Designing an antibody Fv against a Bacteroidales acyl carrier protein

This site on the Bacteroidales acyl carrier protein poses a mixed chemical problem. Its largely helical surface puts acidic side chains next to leucines and aromatic rings, so a binder has to cover greasy patches without stranding charges away from water or a partner. All structures and binding effects here are predictions rather than measurements, and they may be mistaken.

Target sequence: MTREDIIAKVNSLLAEEFEIEESEFAPDANLKDTLQLDSINLVDLIALVQFNYKVTIPVEDLKKIQTFDNLYDYIFEHQAA

Starting Fv: VH: EVQLQQSGAELVKPGSSVKISCKTSGDTFTDYTMNWVKQSHGKSLEWIGNIDTEDGVTRYNQKFKGKATLTVDKSSSTAYIQLNSLTSEDSAVYYCARSYRRLLARLLNPDNYWGQGTTLTVSS VL: DIVMTQSPASLSASVGDTVTITCRASEFIGAILTWYQQKQGGSPQLLVYAASRLADAVPSRFSGSGSGTQFSLKINRLQPEDFGTYYCQHESSKSSAFGGGTKLEIK

Backbone model:
Amino acid sequence: MTREDIIAKVNSLLAEEFEIEESEFAPDANLKDTLQLDSINLVDLIALVQFNYKVTIPVEDLKKIQTFDNLYDYIFEHQAA
Amino acid sequence: EVQLQQSGAELVKPGSSVKISCKTSGDTFTDYTMNWVKQSHGKSLEWIGNIDTEDGVTRYNQKFKGKATLTVDKSSSTAYIQLNSLTSEDSAVYYCARSYRRLLARLLNPDNYWGQGTTLTVSS
Amino acid sequence: DIVMTQSPASLSASVGDTVTITCRASEFIGAILTWYQQKQGGSPQLLVYAASRLADAVPSRFSGSGSGTQFSLKINRLQPEDFGTYYCQHESSKSSAFGGGTKLEIK
């Protein structure tokens, strides 16, 4: 998938799950703040990514994923061809 | 044990309306959407629309706007489909089927609850 | 709107055969794909959810695979009770789409 395809589909999945408008997903916005995540429902975000993109996010990589752009880049770099 | 029980078969004249019910038992009614599906004889499944069982918000397949009206009665745990201006093209089996509202819940949980179907025959 | 294209439309096979049914989405749907079995006279019954997870009590000879836009349902060692019609479905909170179905006839 292209990065643009990833952005469109990730935003759609997150908007559906967390019931937040896609218009609130600025690329440089903080993921946890925008989606109102706590430590419990952060697992839900990880699960959605793994189910839909077959991308596993190890605990040590969570620190690298702070903004929406960080999430898109992570998925793009770790996606299977 | 969860069951979706639909009302019985209907034989109606062209131009009339019909209301088909789908009652949920064995579980809470809320936290789901109720879907309605049409299957003409020997044909595939067509999604008609869904309704949120908590707030009554509906979504329709564009093909069925004006044909179908979806409602719920939370007090009786019953969803309804009303079909208007019936023609022979509306003759089919109609199913209700529930789904979790939340995407992750649908991905993690095998929710396999369909009604038994209601046969509608529109004859002149 | 997402279109689900299912093939073949019909399939004849013998008991003991292995068969594969395919489903293609018109755009990326990730793993949000369900397989149903419908026997004559009955309601659709869940076989596979989340593209590859077997529903409760479904025999292990059924398997789902795929992600993104391309999906398959495989039935190994076909049994007489597997006769019927199979459907794929994609569902979101806003809409749902079914494939056209595959009628599996046992020779």

Numbering is sequential along each chain, not by an antibody scheme. Binder residues carry a VH or VL label, and unlabelled residues belong to the target. Each design is made from the baseline, meaning the best design so far.

Design 1. VL arginine 53, which lies against Phe51 from CDR-L2, goes to valine. The result is predicted to bind worse than the starting Fv, which stays the baseline. No reliable pose emerges, but a short, branched side chain plausibly cannot reach the ring as arginine does.

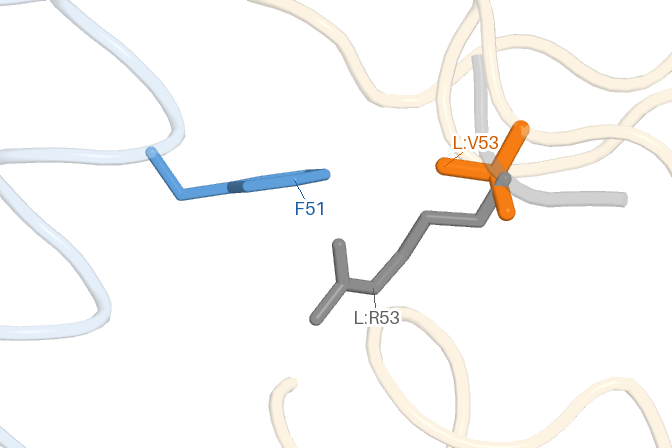
VL arginine 53 to valine beside Phe51, with the old side chain gray, the new one orange and the target blue. The close-ups each come from a single predicted structure, whose polar contacts are dashed; some don't hold up in repeat predictions, and the text doesn't count them.

Design 2. VL glutamate 27 to glutamine alters a CDR-L1 residue that forms a salt bridge with Lys9. This is predicted to weaken binding and is dropped. The new contacts are uncertain, but since glutamine is nearly the same size, the missing charge is the likely cause.

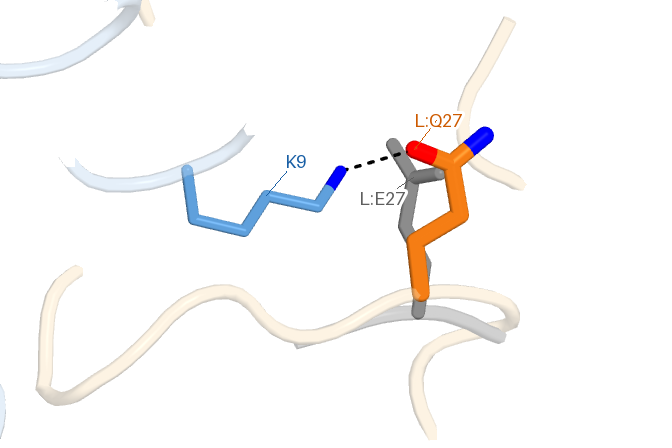
VL glutamate 27 to glutamine, with Lys9.

Design 3. Three aromatics enter: VH arginine 102 to tyrosine, VL alanine 50 to phenylalanine and VL arginine 53 to phenylalanine. The VH arginine hydrogen-bonds to the Glu17 backbone, and both VL residues touch Phe51. The design is far inferior by the score and cannot be placed with confidence. Crowding around Phe51 is possible, though no single substitution can be blamed.

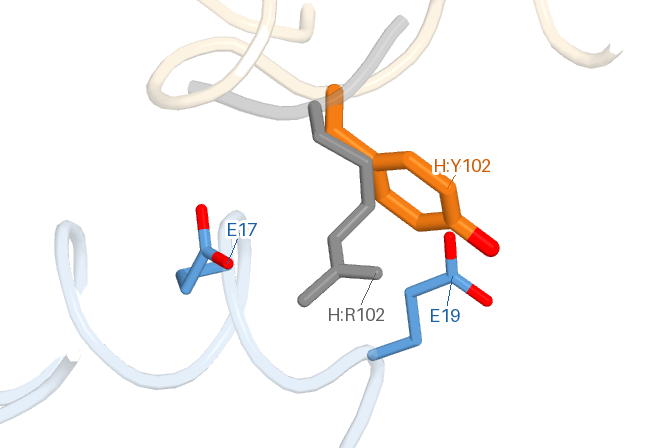
VH arginine 102 to tyrosine, overlaid on the baseline pose near Glu17 and Glu19.

Design 4. VH arginine 106 to histidine comes with VL arginine 53 to tryptophan. The first arginine pairs with Glu16 and the second rests on Phe51. This is expected to be a weaker binder, so the baseline stands. Its pose is unresolved; mostly neutral histidine may be a poor partner for Glu16, or the indole may fit badly.

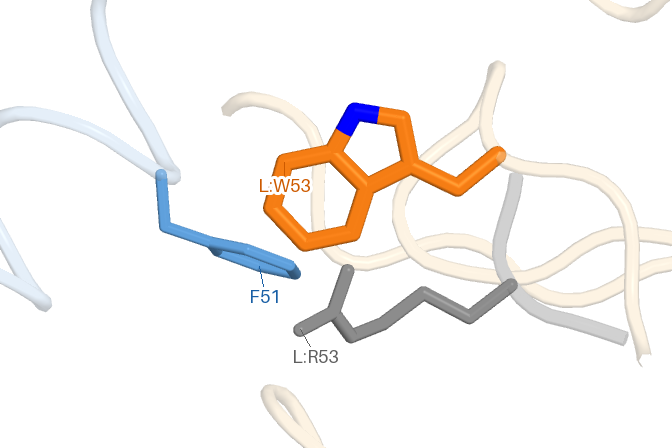
VL arginine 53 to tryptophan, next to Phe51.

Design 5. In CDR-L3, VL serine 92 goes to arginine and VL serine 93 to asparagine. The former only grazes Glu16, while the latter lies against it and makes a backbone hydrogen bond. The pair is predicted to strengthen binding and becomes the baseline. VL Arg92 reaches Leu13 and forms a salt bridge with Glu16, while VL Asn93 keeps the backbone bond. Among other shifts, VH Arg106 loses its bridge to Glu16, VH Arg102 gains one to Asp44, and VL Ser67 and VL Lys94 add hydrogen bonds. Arginine's long stem and charged tip probably suit a leucine beside a glutamate, but the two substitutions are not tested apart.

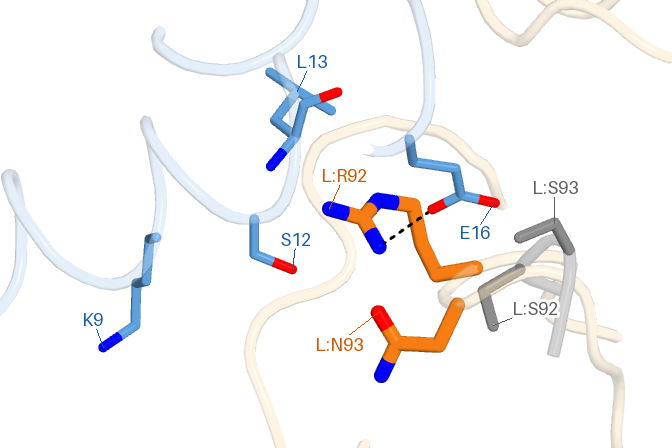
VL serine 92 to arginine and VL serine 93 to asparagine, with Lys9, Ser12, Leu13 and Glu16.

Design 6. The substitutions are VL phenylalanine 28 to valine, VL alanine 31 to glycine and VL lysine 94 to proline. The phenylalanine touches Lys9 and Tyr53, the alanine makes a backbone hydrogen bond with Asn52, and the lysine has a backbone bond to Glu16 and a salt bridge to Glu19. The design is predicted to bind far worse and has no dependable pose. Losing a ring could matter, as could changing the backbone freedom of two loops.

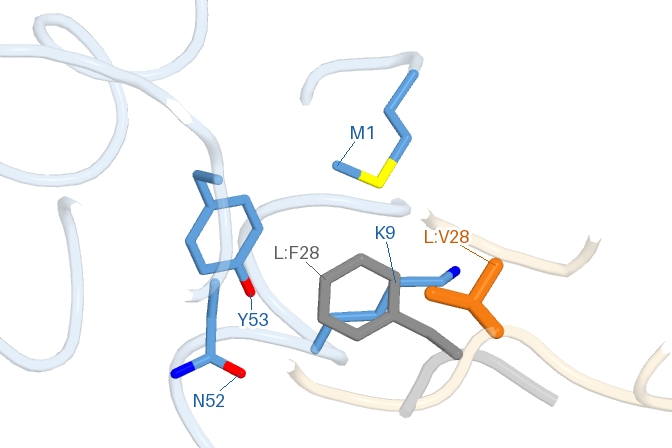
VL phenylalanine 28 to valine, overlaid on the baseline pose with Met1, Lys9, Asn52 and Tyr53.

Design 7. VH leucine 103 to glutamate joins VL alanine 31 to glycine and VL asparagine 93 to aspartate. The leucine sits against Glu16, and the three make backbone hydrogen bonds with Glu17, Asn52 and Glu16, respectively. A much weaker binder is expected, and the baseline holds. The geometry is uncertain, but two new carboxylates facing target glutamates suggest repulsion.

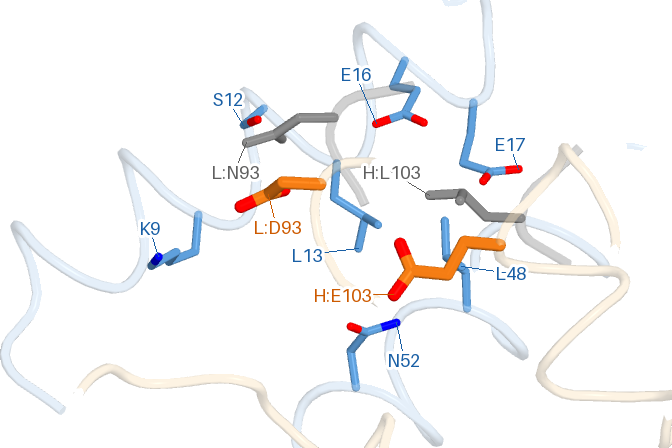
VH leucine 103 to glutamate and VL asparagine 93 to aspartate, with target residues including Leu13, Glu16, Glu17 and Leu48.

Design 8. VH arginine 102 to lysine changes a CDR-H3 residue that now lies against Glu17 and forms salt bridges with it and Asp44. The design is superior by the score and is carried forward. The lysine stays against Glu17 and hydrogen-bonds to its backbone, but both bridges disappear, as does the one from VL Lys94 to Glu19. These contacts do not readily explain the gain.

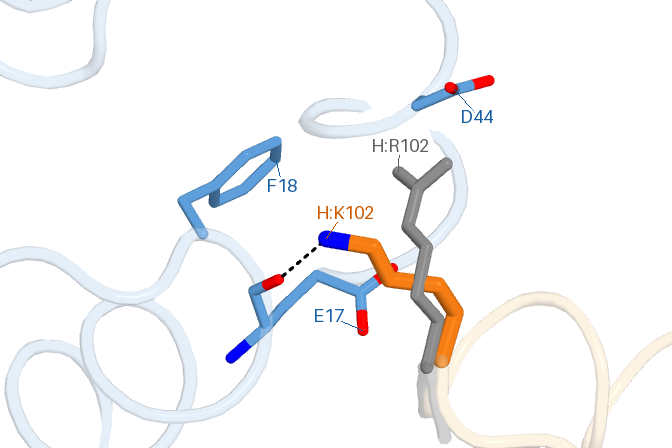
VH arginine 102 to lysine, with Glu17, Phe18 and Asp44.

Design 9. VL isoleucine 32, in marginal contact with Asn52, goes to threonine. Binding is predicted to weaken, so isoleucine stays. Threonine touches Asn52 just as lightly, and VL Lys94 even regains Glu19. The cost may lie in how the loop is supported, which the target contacts do not show.

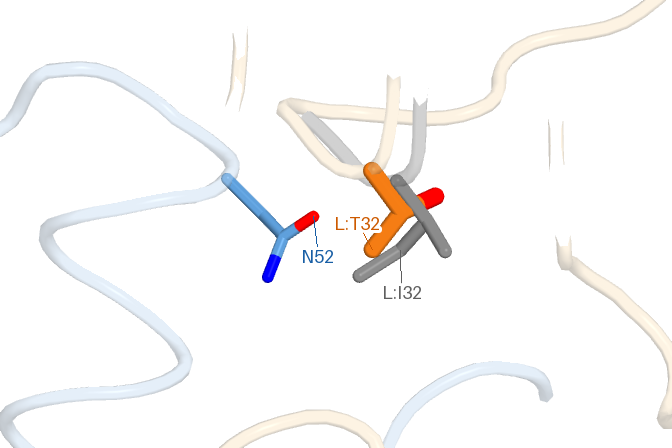
VL isoleucine 32 to threonine, near Asn52.

Design 10. VH leucine 107 to valine and VH leucine 108 to isoleucine change two residues that press on Phe51. Together they are predicted to bind far worse, with no trustworthy pose. Both replacements remain hydrophobic but branch closer to the backbone, so shape or loop conformation probably matters here.

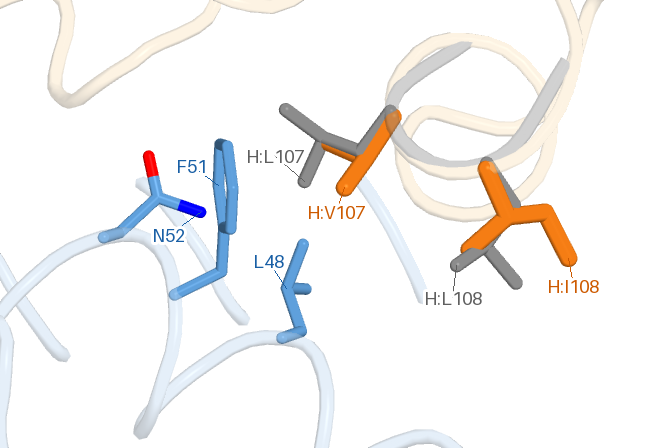
VH leucine 107 to valine and VH leucine 108 to isoleucine, with Leu48, Phe51 and Asn52.

Design 11. VL glycine 30, which just brushes Asn52, goes to glutamate. This is inferior by the score and is set aside. The glutamate contacts Leu13 and Asn52, and salt bridges to Lys9 and Glu16 return elsewhere, but VL Ala31 and VL Lys94 lose their backbone hydrogen bonds. A side chain here may displace the loop, costing more than the added contacts repay.

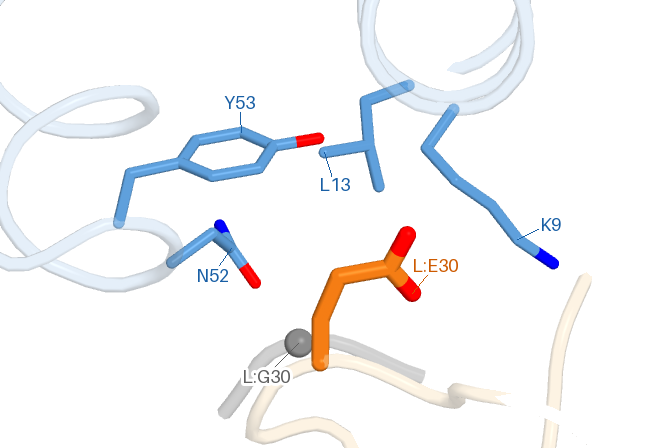
VL glycine 30 to glutamate, among Lys9, Leu13, Asn52 and Tyr53.

Design 12. VL phenylalanine 28 to glutamine replaces a ring touching Met1, Lys9 and Tyr53. The variant is expected to be a weaker binder than the baseline. Glutamine keeps only the Lys9 contact, which suggests that a ring is useful for engaging Met1 and Tyr53.

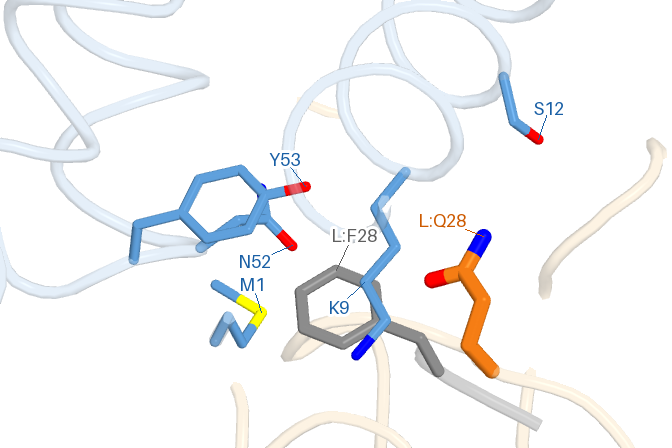
VL phenylalanine 28 to glutamine, with Met1, Lys9, Ser12, Asn52 and Tyr53.

Design 13. VH lysine 102 to arginine is paired with VL alanine 31 to phenylalanine. The lysine contacts Glu17 and its backbone, and the alanine has its backbone bond to Asn52. The pair is predicted to weaken binding greatly and yields no clear pose. Undoing design 8 probably accounts for some of this, and a bulky ring near Asn52 may add to it.

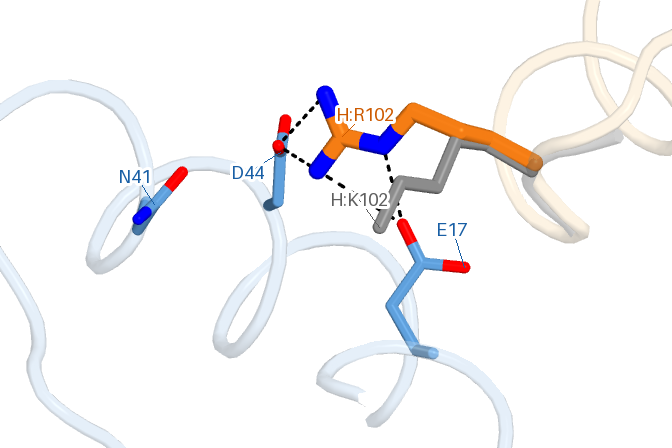
VH lysine 102 to arginine, with Glu17, Asn41 and Asp44.

Design 14. VH leucine 107, resting on Phe51, goes to phenylalanine. This single substitution is far inferior by the score, leaving the baseline unchanged. The complex cannot be modelled reliably, but a larger, rigid ring may not fit the space that leucine fills.

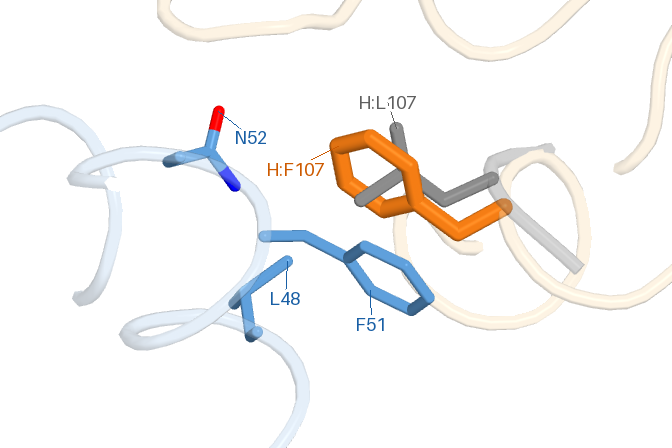
VH leucine 107 to phenylalanine, beside Leu48, Phe51 and Asn52.

Design 15. VL glycine 30 to serine accompanies VL arginine 53 to methionine. The glycine skims Asn52, and the arginine lies on Phe51. The design is predicted to bind worse and is not kept. Serine hydrogen-bonds to Asn52, but VL Ala31 loses its own bond there, as in design 11. Methionine finds no lasting contact, and despite some gains elsewhere, VH Leu104 leaves Phe51 and VL Phe28 leaves Tyr53. Either substitution could be responsible.

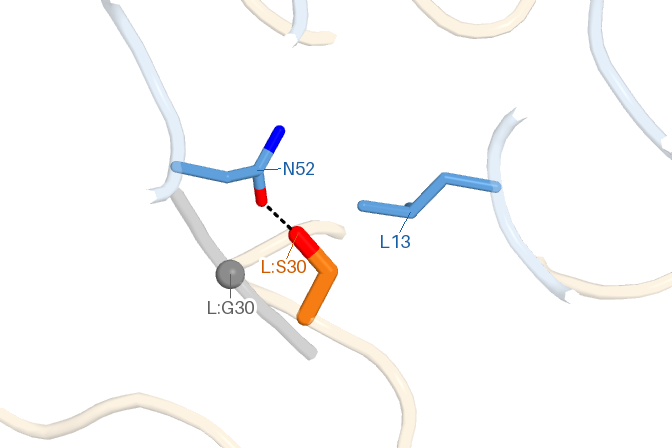
VL glycine 30 to serine, with Leu13 and Asn52.

Design 16. VH glutamate 54 to lysine comes with VL phenylalanine 28 to histidine and VL glutamate 91 to isoleucine. VH Glu54 has no stable target contact, the ring touches Met1, Lys9 and Tyr53, and VL Glu91 scarcely reaches Glu16. This is expected to be a far stronger binder and becomes the baseline. Histidine keeps Met1 and Tyr53, while neither of the other new residues holds a target contact. VH Arg101 and VH Lys102 gain salt bridges to Glu19, and VH Leu103 picks up Leu13 as VL Arg92 releases it. Removing two acids and adding a base plausibly improves attraction to this acidic surface, although the credit cannot be divided.

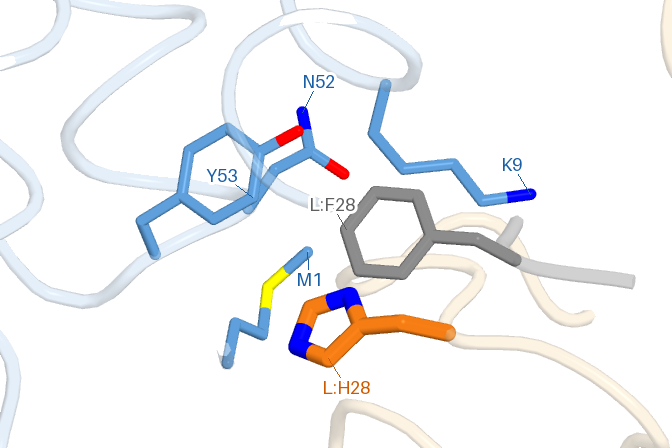
VL phenylalanine 28 to histidine, with Met1, Lys9, Asn52 and Tyr53.

Design 17. The substitutions are VH lysine 102 to alanine, VL isoleucine 29 to histidine and VL alanine 31 to asparagine. The lysine engages Glu17 and Glu19, the isoleucine grazes Asn52, and VL Ala31 makes its backbone bond with Asn52. The combination is predicted to bind far worse and is discarded. No convincing pose results; alanine cannot supply lysine's salt bridge, and the CDR-L1 changes may also disturb that loop.

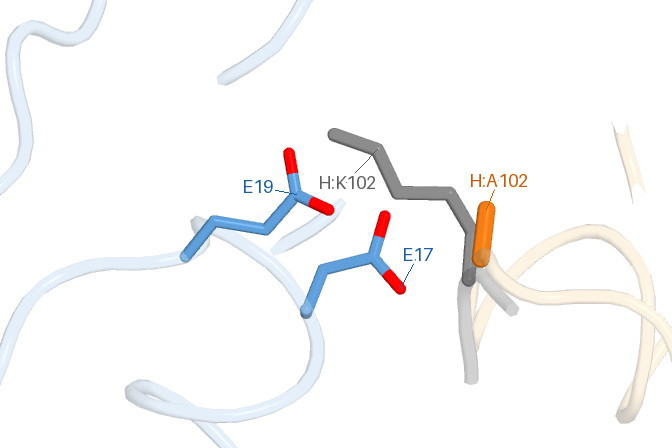
VH lysine 102 to alanine, overlaid on the baseline pose near Glu17 and Glu19.

The best overall is design 16, which has a confidently modelled interface and is predicted to bind far better than the starting Fv. It carries VH Lys54, VH Lys102, VL His28, VL Ile91, VL Arg92 and VL Asn93.

Final Fv: VH: EVQLQQSGAELVKPGSSVKISCKTSGDTFTDYTMNWVKQSHGKSLEWIGNIDTKDGVTRYNQKFKGKATLTVDKSSSTAYIQLNSLTSEDSAVYYCARSYRKLLARLLNPDNYWGQGTTLTVSS VL: DIVMTQSPASLSASVGDTVTITCRASEHIGAILTWYQQKQGGSPQLLVYAASRLADAVPSRFSGSGSGTQFSLKINRLQPEDFGTYYCQHIRNKSSAFGGGTKLEIK

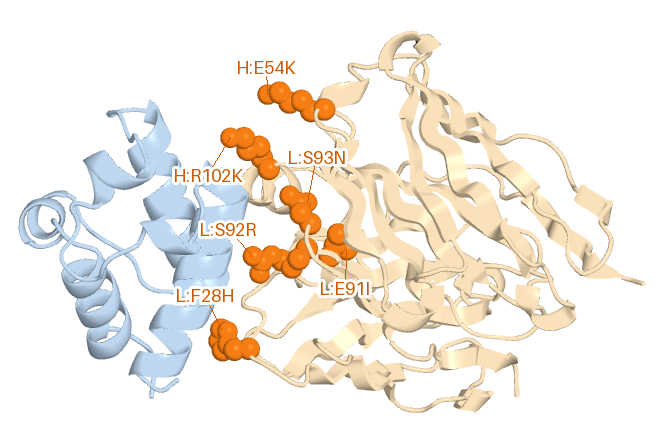
The whole final complex, with the target pale blue, the binder pale orange and side chains that differ from the start as orange spheres.

The predictions favor a leucine-rich core bordered by positive charge. VH Leu103 and VH Leu104 cover the patch around Leu13, Ala47 and Leu48 and make backbone bonds with Glu17, while VH Leu104, VH Leu107, VH Leu108 and VL Arg53 gather around Phe51. On the acidic side, VH Arg101 and VH Lys102 pair with Glu19, and VH Arg106 and VL Arg92 pair with Glu16. In CDR-L1, the preference is for an acid at VL 27 facing Lys9, a ring at VL 28 against Met1 and Tyr53, and VL Gly30, VL Ala31 and VL Ile32 beside Asn52, though the alanine is only ever changed alongside other residues.

The predictions argue against new acids facing Glu16 and Glu17, aromatic or beta-branched replacements around Phe51, and substitutions that gain side-chain contacts at the expense of the backbone hydrogen bond to Asn52.